# Redesigning a minibinder against a formaldehyde-activating protein

The target is a bacterial glutathione-dependent formaldehyde-activating protein.

Target sequence: MQAGDEDHGSCRCGQVTLKVKGRPLMTMACHCKGCQRMTASAFSLGALFSQDCVEIAGLEPVIGGMHGELRHHFCPHCLSWIFTRAELFGPLINIRATMLDSTAEFAPFMETCVSEKLPWVTLPARHSYAQFPPMEDFPKLMGEFAQTSG

Starting binder: GKEKKKRKRRIFIAAIIVVMLMLAMSDLSAEEALELFGDEENREKFLKIFRESAKEFGLSDDEIKEGEEEIKKYMDYFIRKLERMAERERRRR

The predicted pose of the binder on its target:
């Protein structure tokens, strides 16, 4: 298997498994308080994929964290946060990058909610936002991300 | 090549979808989001952002036209979902 063609992953206990094809559309770190609490850490690390590039197998994930429009999915056994979907995301799925075996390849390209960031955290993100990027910046950010990894 | 240009178009379509979702999921109710995204002027603003960004990143006029058709289909889907959500919110009252 060549790097970048397929990557595999799992929750902490291994009972929910992942397979992703190709490169993500974006990698993001979110520093909001919600992400801090859900990860019991300083931030969440996400890798945005098209759903048709992602396979989820094993135990059926359960919805947790918050019960709103964002549907955060967890392993029902070990409670690892695995991915987030929303009805309004359509074909997109936000994978928790640390569930993937090649996590080192998913350094955050951008970071959001920096106004809530723990002061002793520094990430190698190319773009940092107090909350979220302005609407007009997203196409440029996605395009720039696509070019940095070839 | 043809595959790289198709990937660029998908990237820009995905970016527009993400922007729409972030705005809809902010502090807006489903009804408020429906007013924002159901307005033809706002929908044209999203298409304009796509066209301008796509040209900057080297998509051809044909690729832009195809991308616009995909975005319009997604906007229709998005509006229908917001309508259902707003209806559910009204029924709970």
């Amino acid at each position: 298997m060549q790097a970048g063609d397929e990557d595999h992953g799992s929750c902490r206990c291994g009972q929910v498994t992942l397979k992703v094809k190709g490169r993500p559309l974006m990698t993001m770190a979110c520093h909001c308080k919600g992400c801090q609490r859900m990860t019991a850490s300083a931030f969440s690390l996400g890798a945005l994929f098209s759903q048709d590039c992602v396979e989820i197998a094993g135990l059926e994930p359960v919805i947790g964290g918050m019960h709103g429009e964002l549907r955060h999915h967890f392993c029902p056994h070990c409670l690892s946060w695995i991915f987030t979907r929303a009805e309004l995301f359509g074909p997109l799925i936000n994978i928790r990058a640390t569930m993937l075996d090649s996590t080192a390849e998913f350094a955050p390209f951008m970071e959001t909610c920096v106004s809530e960031k723990l002061p002793w955290v520094t990430l190698p993100a190319r773009h940092s936002y107090a909350q979220f990027p302005p609407m007009e910046d997203f196409p440029k950010l996605m395009g720039e991300f696509a070019q940095t990894s070839g | 090549g043809k595959e790289k240009k198709k990937r660029k178009r998908r990237i820009f379509i995905a970016a527009i979808i993400v922007v729409m979702l972030m705005l809809a999921m902010s502090d807006l109710s489903a009804e408020e989001a429906l007013e924002l995204f159901g307005d033809e002027e706002n929908r044209e603003k999203f298409l304009k952002i796509f066209r301008e960004s796509a040209k900057e990143f080297g998509l051809s006029d044909d690729e832009i036209k195809e991308g616009e058709e995909e975005i319009k289909k997604y906007m229709d889907y998005f509006i229908r979902k917001l309508e259902r959500m707003a209806e559910r919110e009204r029924r709970r009252r």

All the structures and binding effects here are computed predictions, not lab measurements.

## 1. I11Y and F12Y

For this binder, I11Y with F12Y is predicted to hinder binding. In the starting design, our first template, these helix 1 residues rest against the target's M142 and P139, respectively. With both tyrosines in place, the model can't dock the binder reliably. Their polar hydroxyls, or the extra bulk at position 11, may suit this greasy surface poorly. The template stays.

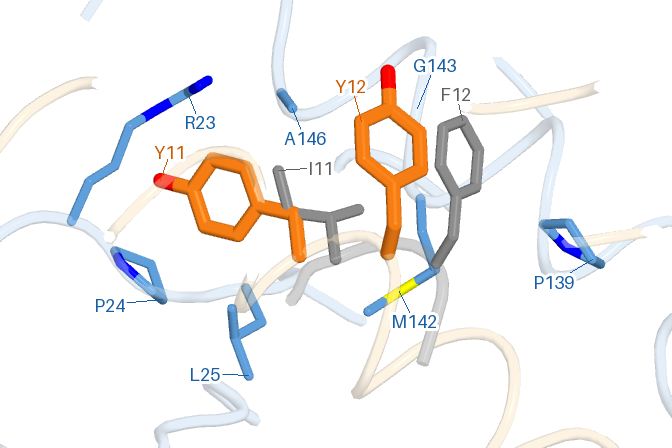
I11Y and F12Y near the target's P139, M142 and G143, with old side chains in gray, new ones in orange and target residues in blue. Each close-up shows one of several predicted models, with close polar atoms joined by dashes; a bond that most other predictions lack is treated as absent in the text.

## 2. L21G

Predicted affinity for the target after L21G: improved. The leucine, in helix 1, sits against the target's L88 and F89, which glycine only grazes. Its neighbors take up new contacts: the binder's M22 reaches F89, M25 reaches L88, and L23 meets the target's M135, although the binder's A15 loses F138. Removing the side chain probably lets the helix settle more comfortably against the target's loop. This becomes the template.

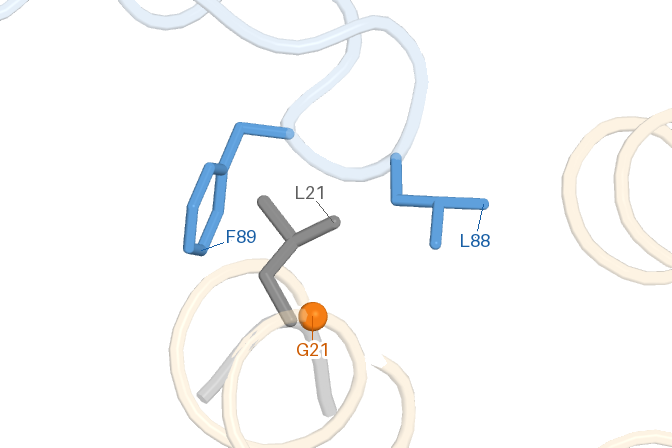
L21G beside the target's L88 and F89.

## 3. L23Y

Following L23Y, the modelled complex shows impaired binding. Leucine and tyrosine both lean on the target's M135 from helix 1, so the contacts don't explain the drop. We keep the leucine.

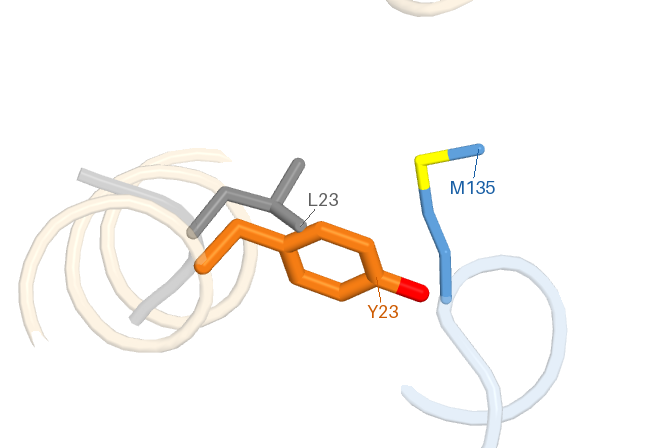
L23Y beside the target's M135.

## 4. V18P and L23Q

For this binder, V18P plus L23Q is expected to hinder binding severely. The template's V18 touches the target's F138 and its L23 touches M135, but the variant has no dependable docked structure. Proline lacks the backbone NH that a helix needs for hydrogen bonding, so it may distort helix 1, while glutamine brings a polar group to a hydrophobic contact. Either could be responsible, and neither is kept.

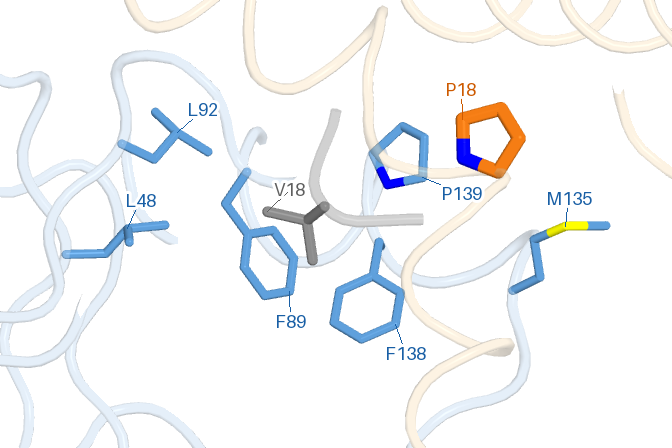
V18P, laid onto the template's pose, among the target's L48, F89, L92 and F138.

## 5. A15Y, M25L and F57E

Computed affinity after A15Y, M25L and F57E: sharply reduced. No convincing complex emerges, and there are several suspects. Tyrosine needs far more room than the binder's A15, which lies against the target's P139. Leucine is shorter and more branched than the binder's M25, which spans the target's E69, L70, A86, L88 and F89. And in helix 3, glutamate replaces a ring lying along the target's K140, G143, E144 and Q147, potentially putting a negative charge beside E144. The template is unchanged.

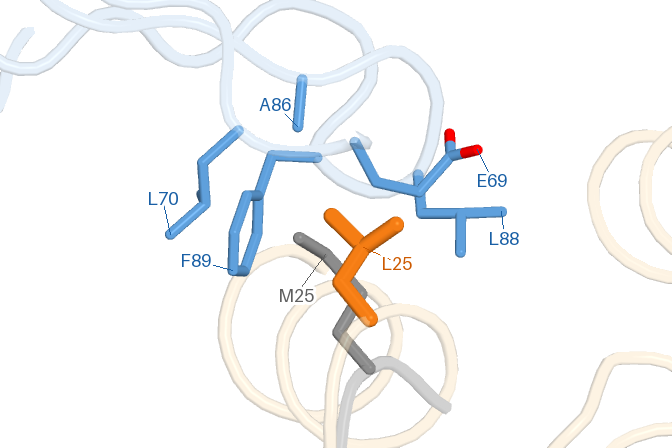
M25L, laid onto the template's pose, with the target's E69, L70, A86, L88 and F89.

## 6. A24K, M25L and F57Q

Following A24K, M25L and F57Q, predicted binding is badly impaired. Again the binder's placement is uncertain. Its A24, which just brushes the target's L88, becomes a long, charged lysine, and the broad contacts of its M25 and F57 are again put at risk.

Glutamine is neutral, so a negative charge at position 57 can't explain both this result and the last. Both designs give up the methionine and the aromatic ring, which hints that at least one matters. We discard all three swaps.

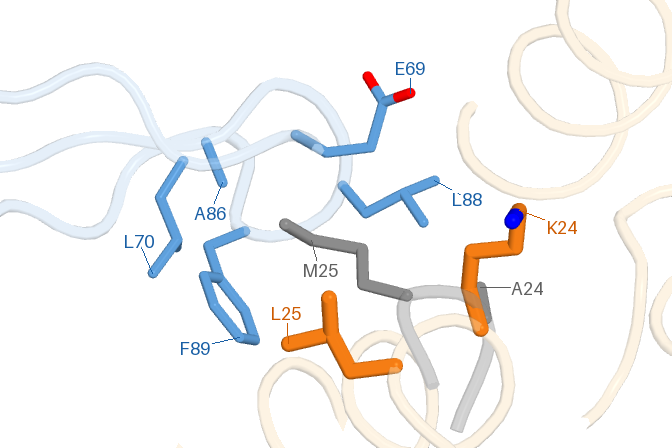
M25L and A24K near the target's E69, L70, L88 and F89.

## 7. K45R and S53T

For this binder, K45R together with S53T is predicted to help binding. Both are in helix 3. Position 45 has no lasting contact with the target as either lysine or arginine. At position 53, serine touches the target's P139, while threonine touches K140 as well. Its extra methyl group plausibly fills a small gap, though the swaps aren't tested separately. Both join the template.

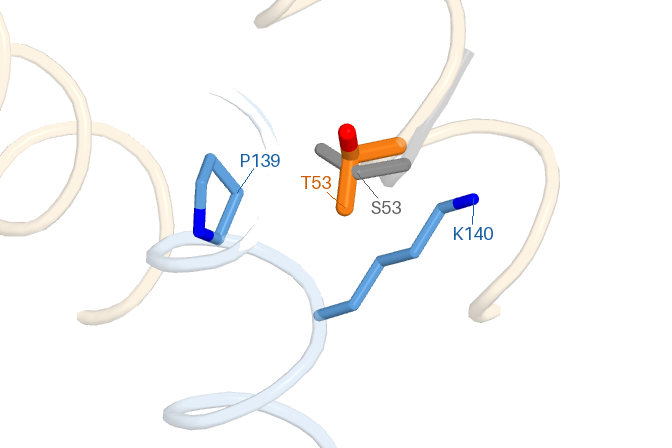
S53T next to the target's P139 and K140.

## 8. K8M, A15G and V19A

Modelled affinity after K8M, A15G and V19A: improved. The binder's K8 has no stable partner, whereas methionine lies on the target's G143 and A146, small residues that leave room for a long nonpolar side chain. Farther along helix 1, the alanine at 15 presses on the target's P139 and M142, and glycine only skims them. Position 19 keeps the target's M135 and F138 despite shrinking.

Elsewhere, the binder's I16 gains P139, its I49 gains E136, and its E56 forms a salt bridge with K140. Smaller side chains may let the helices nestle closer, but the credit belongs to the set. All three carry forward.

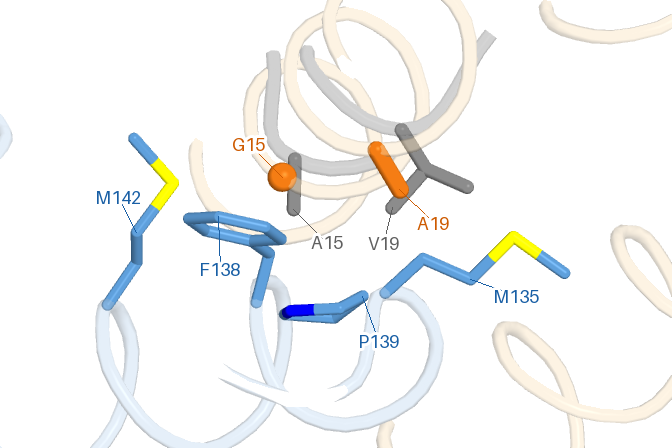
V19A and A15G facing the target's M135, F138, P139 and M142.

## 9. F12L, V18I and A24L

Following F12L, V18I and A24L, the computed complex shows impaired binding. Locally, things look fine. Position 12 keeps the target's P139, isoleucine at 18 adds L92 and M142 to the valine's F138 contact, and leucine at 24 turns a light touch on L88 into a firm one. The binder's I11 also gains A146.

However, the binder's M8 loses A146, M22 loses F89 and M25 loses L88. Those last two contacts arrived with L21G, so added bulk may be nudging helix 1 back off the target's loop. The template stands.

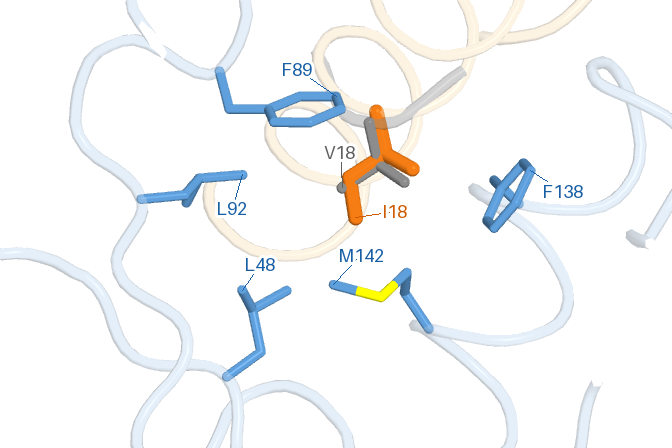
V18I among the target's L48, F89, L92, F138 and M142.

## 10. G15F and A24M

For this binder, G15F with A24M is predicted to hinder binding drastically. The template's G15 just skims the target's F138, P139 and M142, and its A24 skims L88. With both enlarged, the model finds no trustworthy fit. A light contact needn't mean spare room: the backbone may already be too close for a large side chain. That would fit the earlier designs with tyrosine at 15 or with lysine or leucine at 24, though none isolates the effect. Both positions stay small.

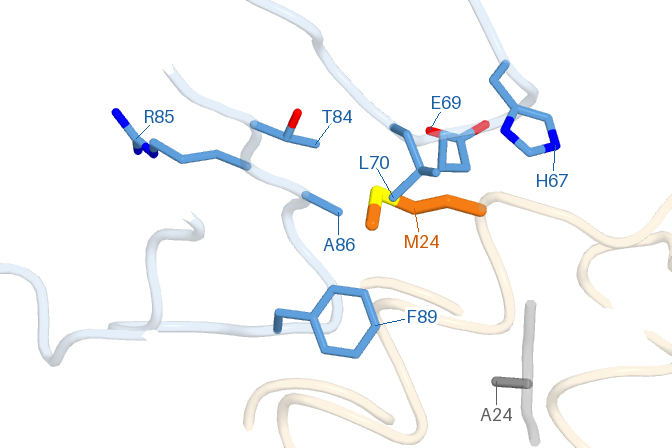
A24M, laid onto the template's pose, near the target's E69, L70, A86 and F89.

## 11. F12L and S60L

Predicted affinity after F12L and S60L: improved. Leucine at 12 holds the same target P139 as phenylalanine, and position 60, in a binder loop, makes no consistent contact before or after. The changes show up nearby: the binder's I11 takes over the target's A146 from M8, and its F57 picks up K140 and E144.

A slimmer residue at 12 may let these neighbors settle, though S60L could contribute indirectly. This also makes V18I or A24L the likelier problem in design 9. The pair becomes part of the template.

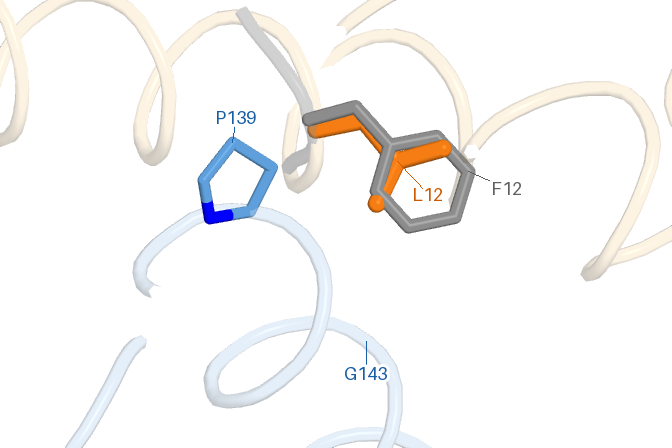
F12L beside the target's P139 and G143.

## 12. I16V and V18M

Following I16V and V18M, modelled binding is essentially unchanged. Shortening the binder's I16 loosens its hold on the target's P139. Meanwhile, methionine at 18 reaches beyond F138 into a hydrophobic pocket formed with the target's L48, F89, L92 and M142. A gain and a loss might be cancelling, or both swaps might matter little. We stay with the template.

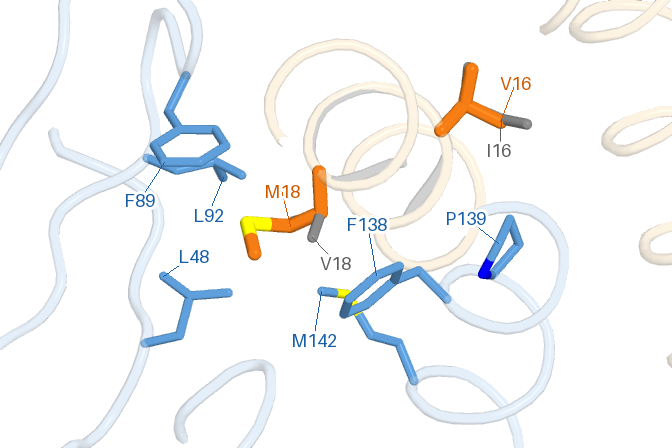
V18M and I16V with the target's L48, F89, L92, F138, P139 and M142.

## 13. I17R and M22F

For this binder, I17R plus M22F is expected to hinder binding. The binder's I17 covers the target's F89, P91 and L92, but arginine retains only P91. Phenylalanine at 22 keeps the methionine's partners, F89, F132 and F138. In helix 4, the binder's Y74 stops packing against the target's G90. The arginine is the likelier cause, since a charged side chain is a poor match for that nonpolar patch. Neither swap is kept.

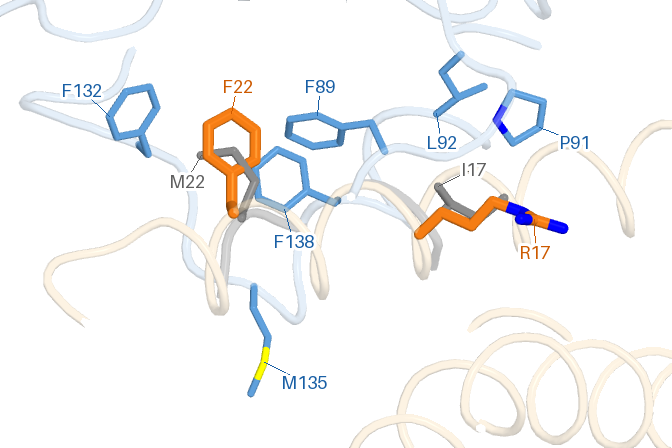
M22F and I17R near the target's F89, P91, L92, F132 and F138.

## 14. V18M

Computed affinity after V18M alone: about the same. Methionine again adds the target's L48, F89, L92 and M142 to the valine's contact with F138, so I16V probably wasn't masking a real gain. Repulsion may offset the packing, as the binder's R88 now lies near the target's R71, but a wider set of contacts doesn't guarantee a better design. Valine stays.

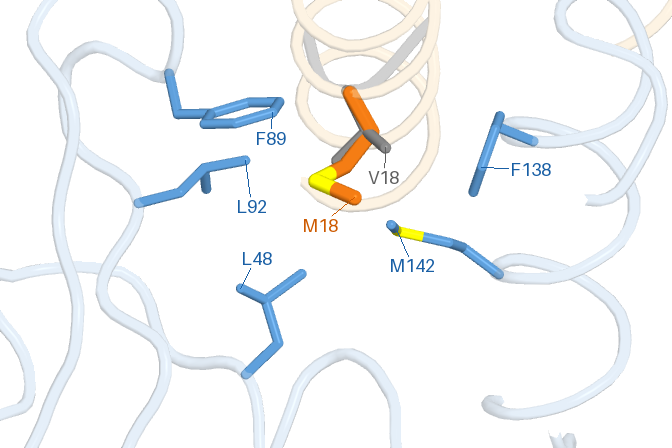
V18M among the target's L48, F89, L92, F138 and M142.

## 15. M22F, K81V and M85L

Following M22F, K81V and M85L, the complex shows little change in predicted binding. Position 22 keeps its aromatic partners. In helix 4, valine at 81 sits more firmly on the target's E87 and L88 than lysine does, and leucine at 85 preserves the methionine's contacts with E69 and L88. On the other side of the ledger, the binder's R88 nears the target's R71, and its Y74 loses its packing on G90.

M22F seems tolerable here, which points further toward I17R in design 13. The template doesn't change.

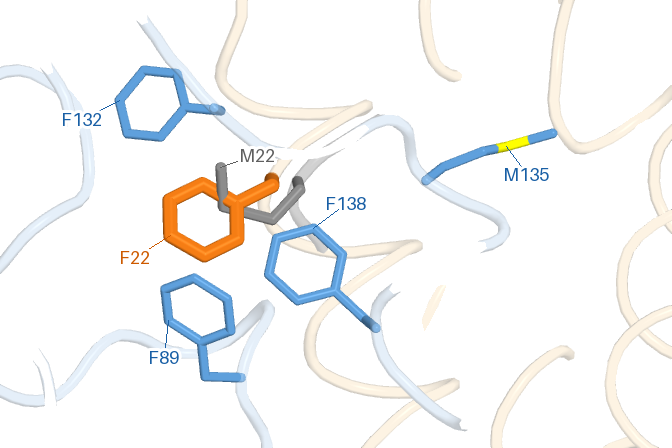
M22F facing the target's F89, F132, M135 and F138.

## 16. M22G

For this binder, M22G is predicted to be roughly binding-neutral. The methionine nestles against the target's F89, F132 and F138, whereas glycine only grazes F89 and M135. The binder's L12 also loses P139, and its Y74 no longer packs on G90. The contacts don't explain why this costs so little, but the side chain at 22 appears dispensable. With no gain, we keep methionine.

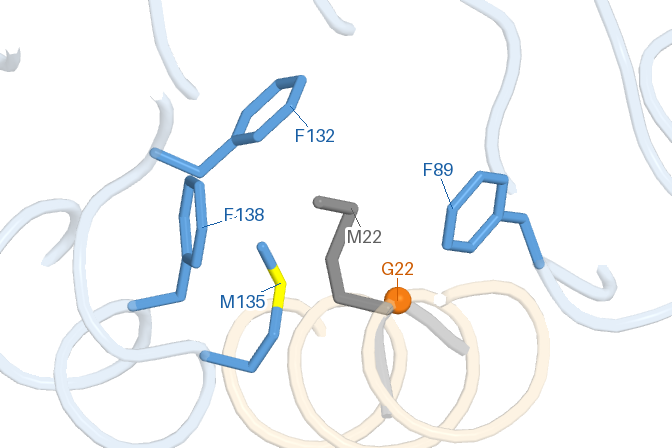
M22G facing the target's F89, F132, M135 and F138.

## What this target wants

The best binder is design 11, carrying K8M, F12L, A15G, V19A, L21G, K45R, S53T and S60L. It is predicted to bind far better than the starting design, and its modelled interface is confident.

Final binder: GKEKKKRMRRILIAGIIVAMGMLAMSDLSAEEALELFGDEENRERFLKIFRETAKEFGLLDDEIKEGEEEIKKYMDYFIRKLERMAERERRRR

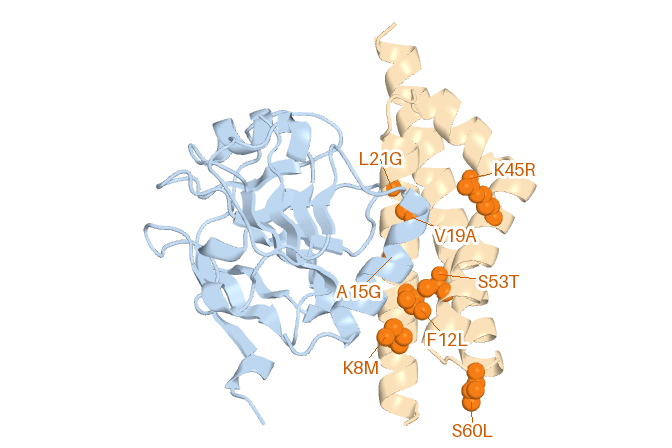
The final complex, with the target in pale blue, the binder in pale orange and side chains that differ from the start as orange spheres.

The predictions favor a mostly nonpolar helix 1 with small residues at its tight spots: glycine at binder positions 15 and 21, and alanine at 19 and 24. Around these, the binder's M8, I11, L12 and I16 cover the target's helix from P139 to A146, and its V18 meets F138. Its I17 lies on F89, P91 and L92, and its M25 spans E69, L70, L88 and F89. Position 22 is forgiving, and methionine is tolerated at 18.

In helix 3, the favored design places threonine at 53 against the target's P139 and K140, and an aromatic ring at 57 along K140, G143, E144 and Q147. In helix 4, the binder's F78, L82 and M85 surround the target's L88, its Y74 hydrogen-bonds to the backbone of L88 and G90, and its R88 forms a salt bridge with E87.

The predictions disfavor tyrosine at binder position 23. With less certainty, because these swaps came in groups, they also argue against bulk at 15 or 24, proline or isoleucine at 18, paired tyrosines at 11 and 12, arginine at 17, glutamine at 23, and giving up M25 and F57 together. Overall, they favor side chains that leave the helices room to settle over ones that simply touch more of the target.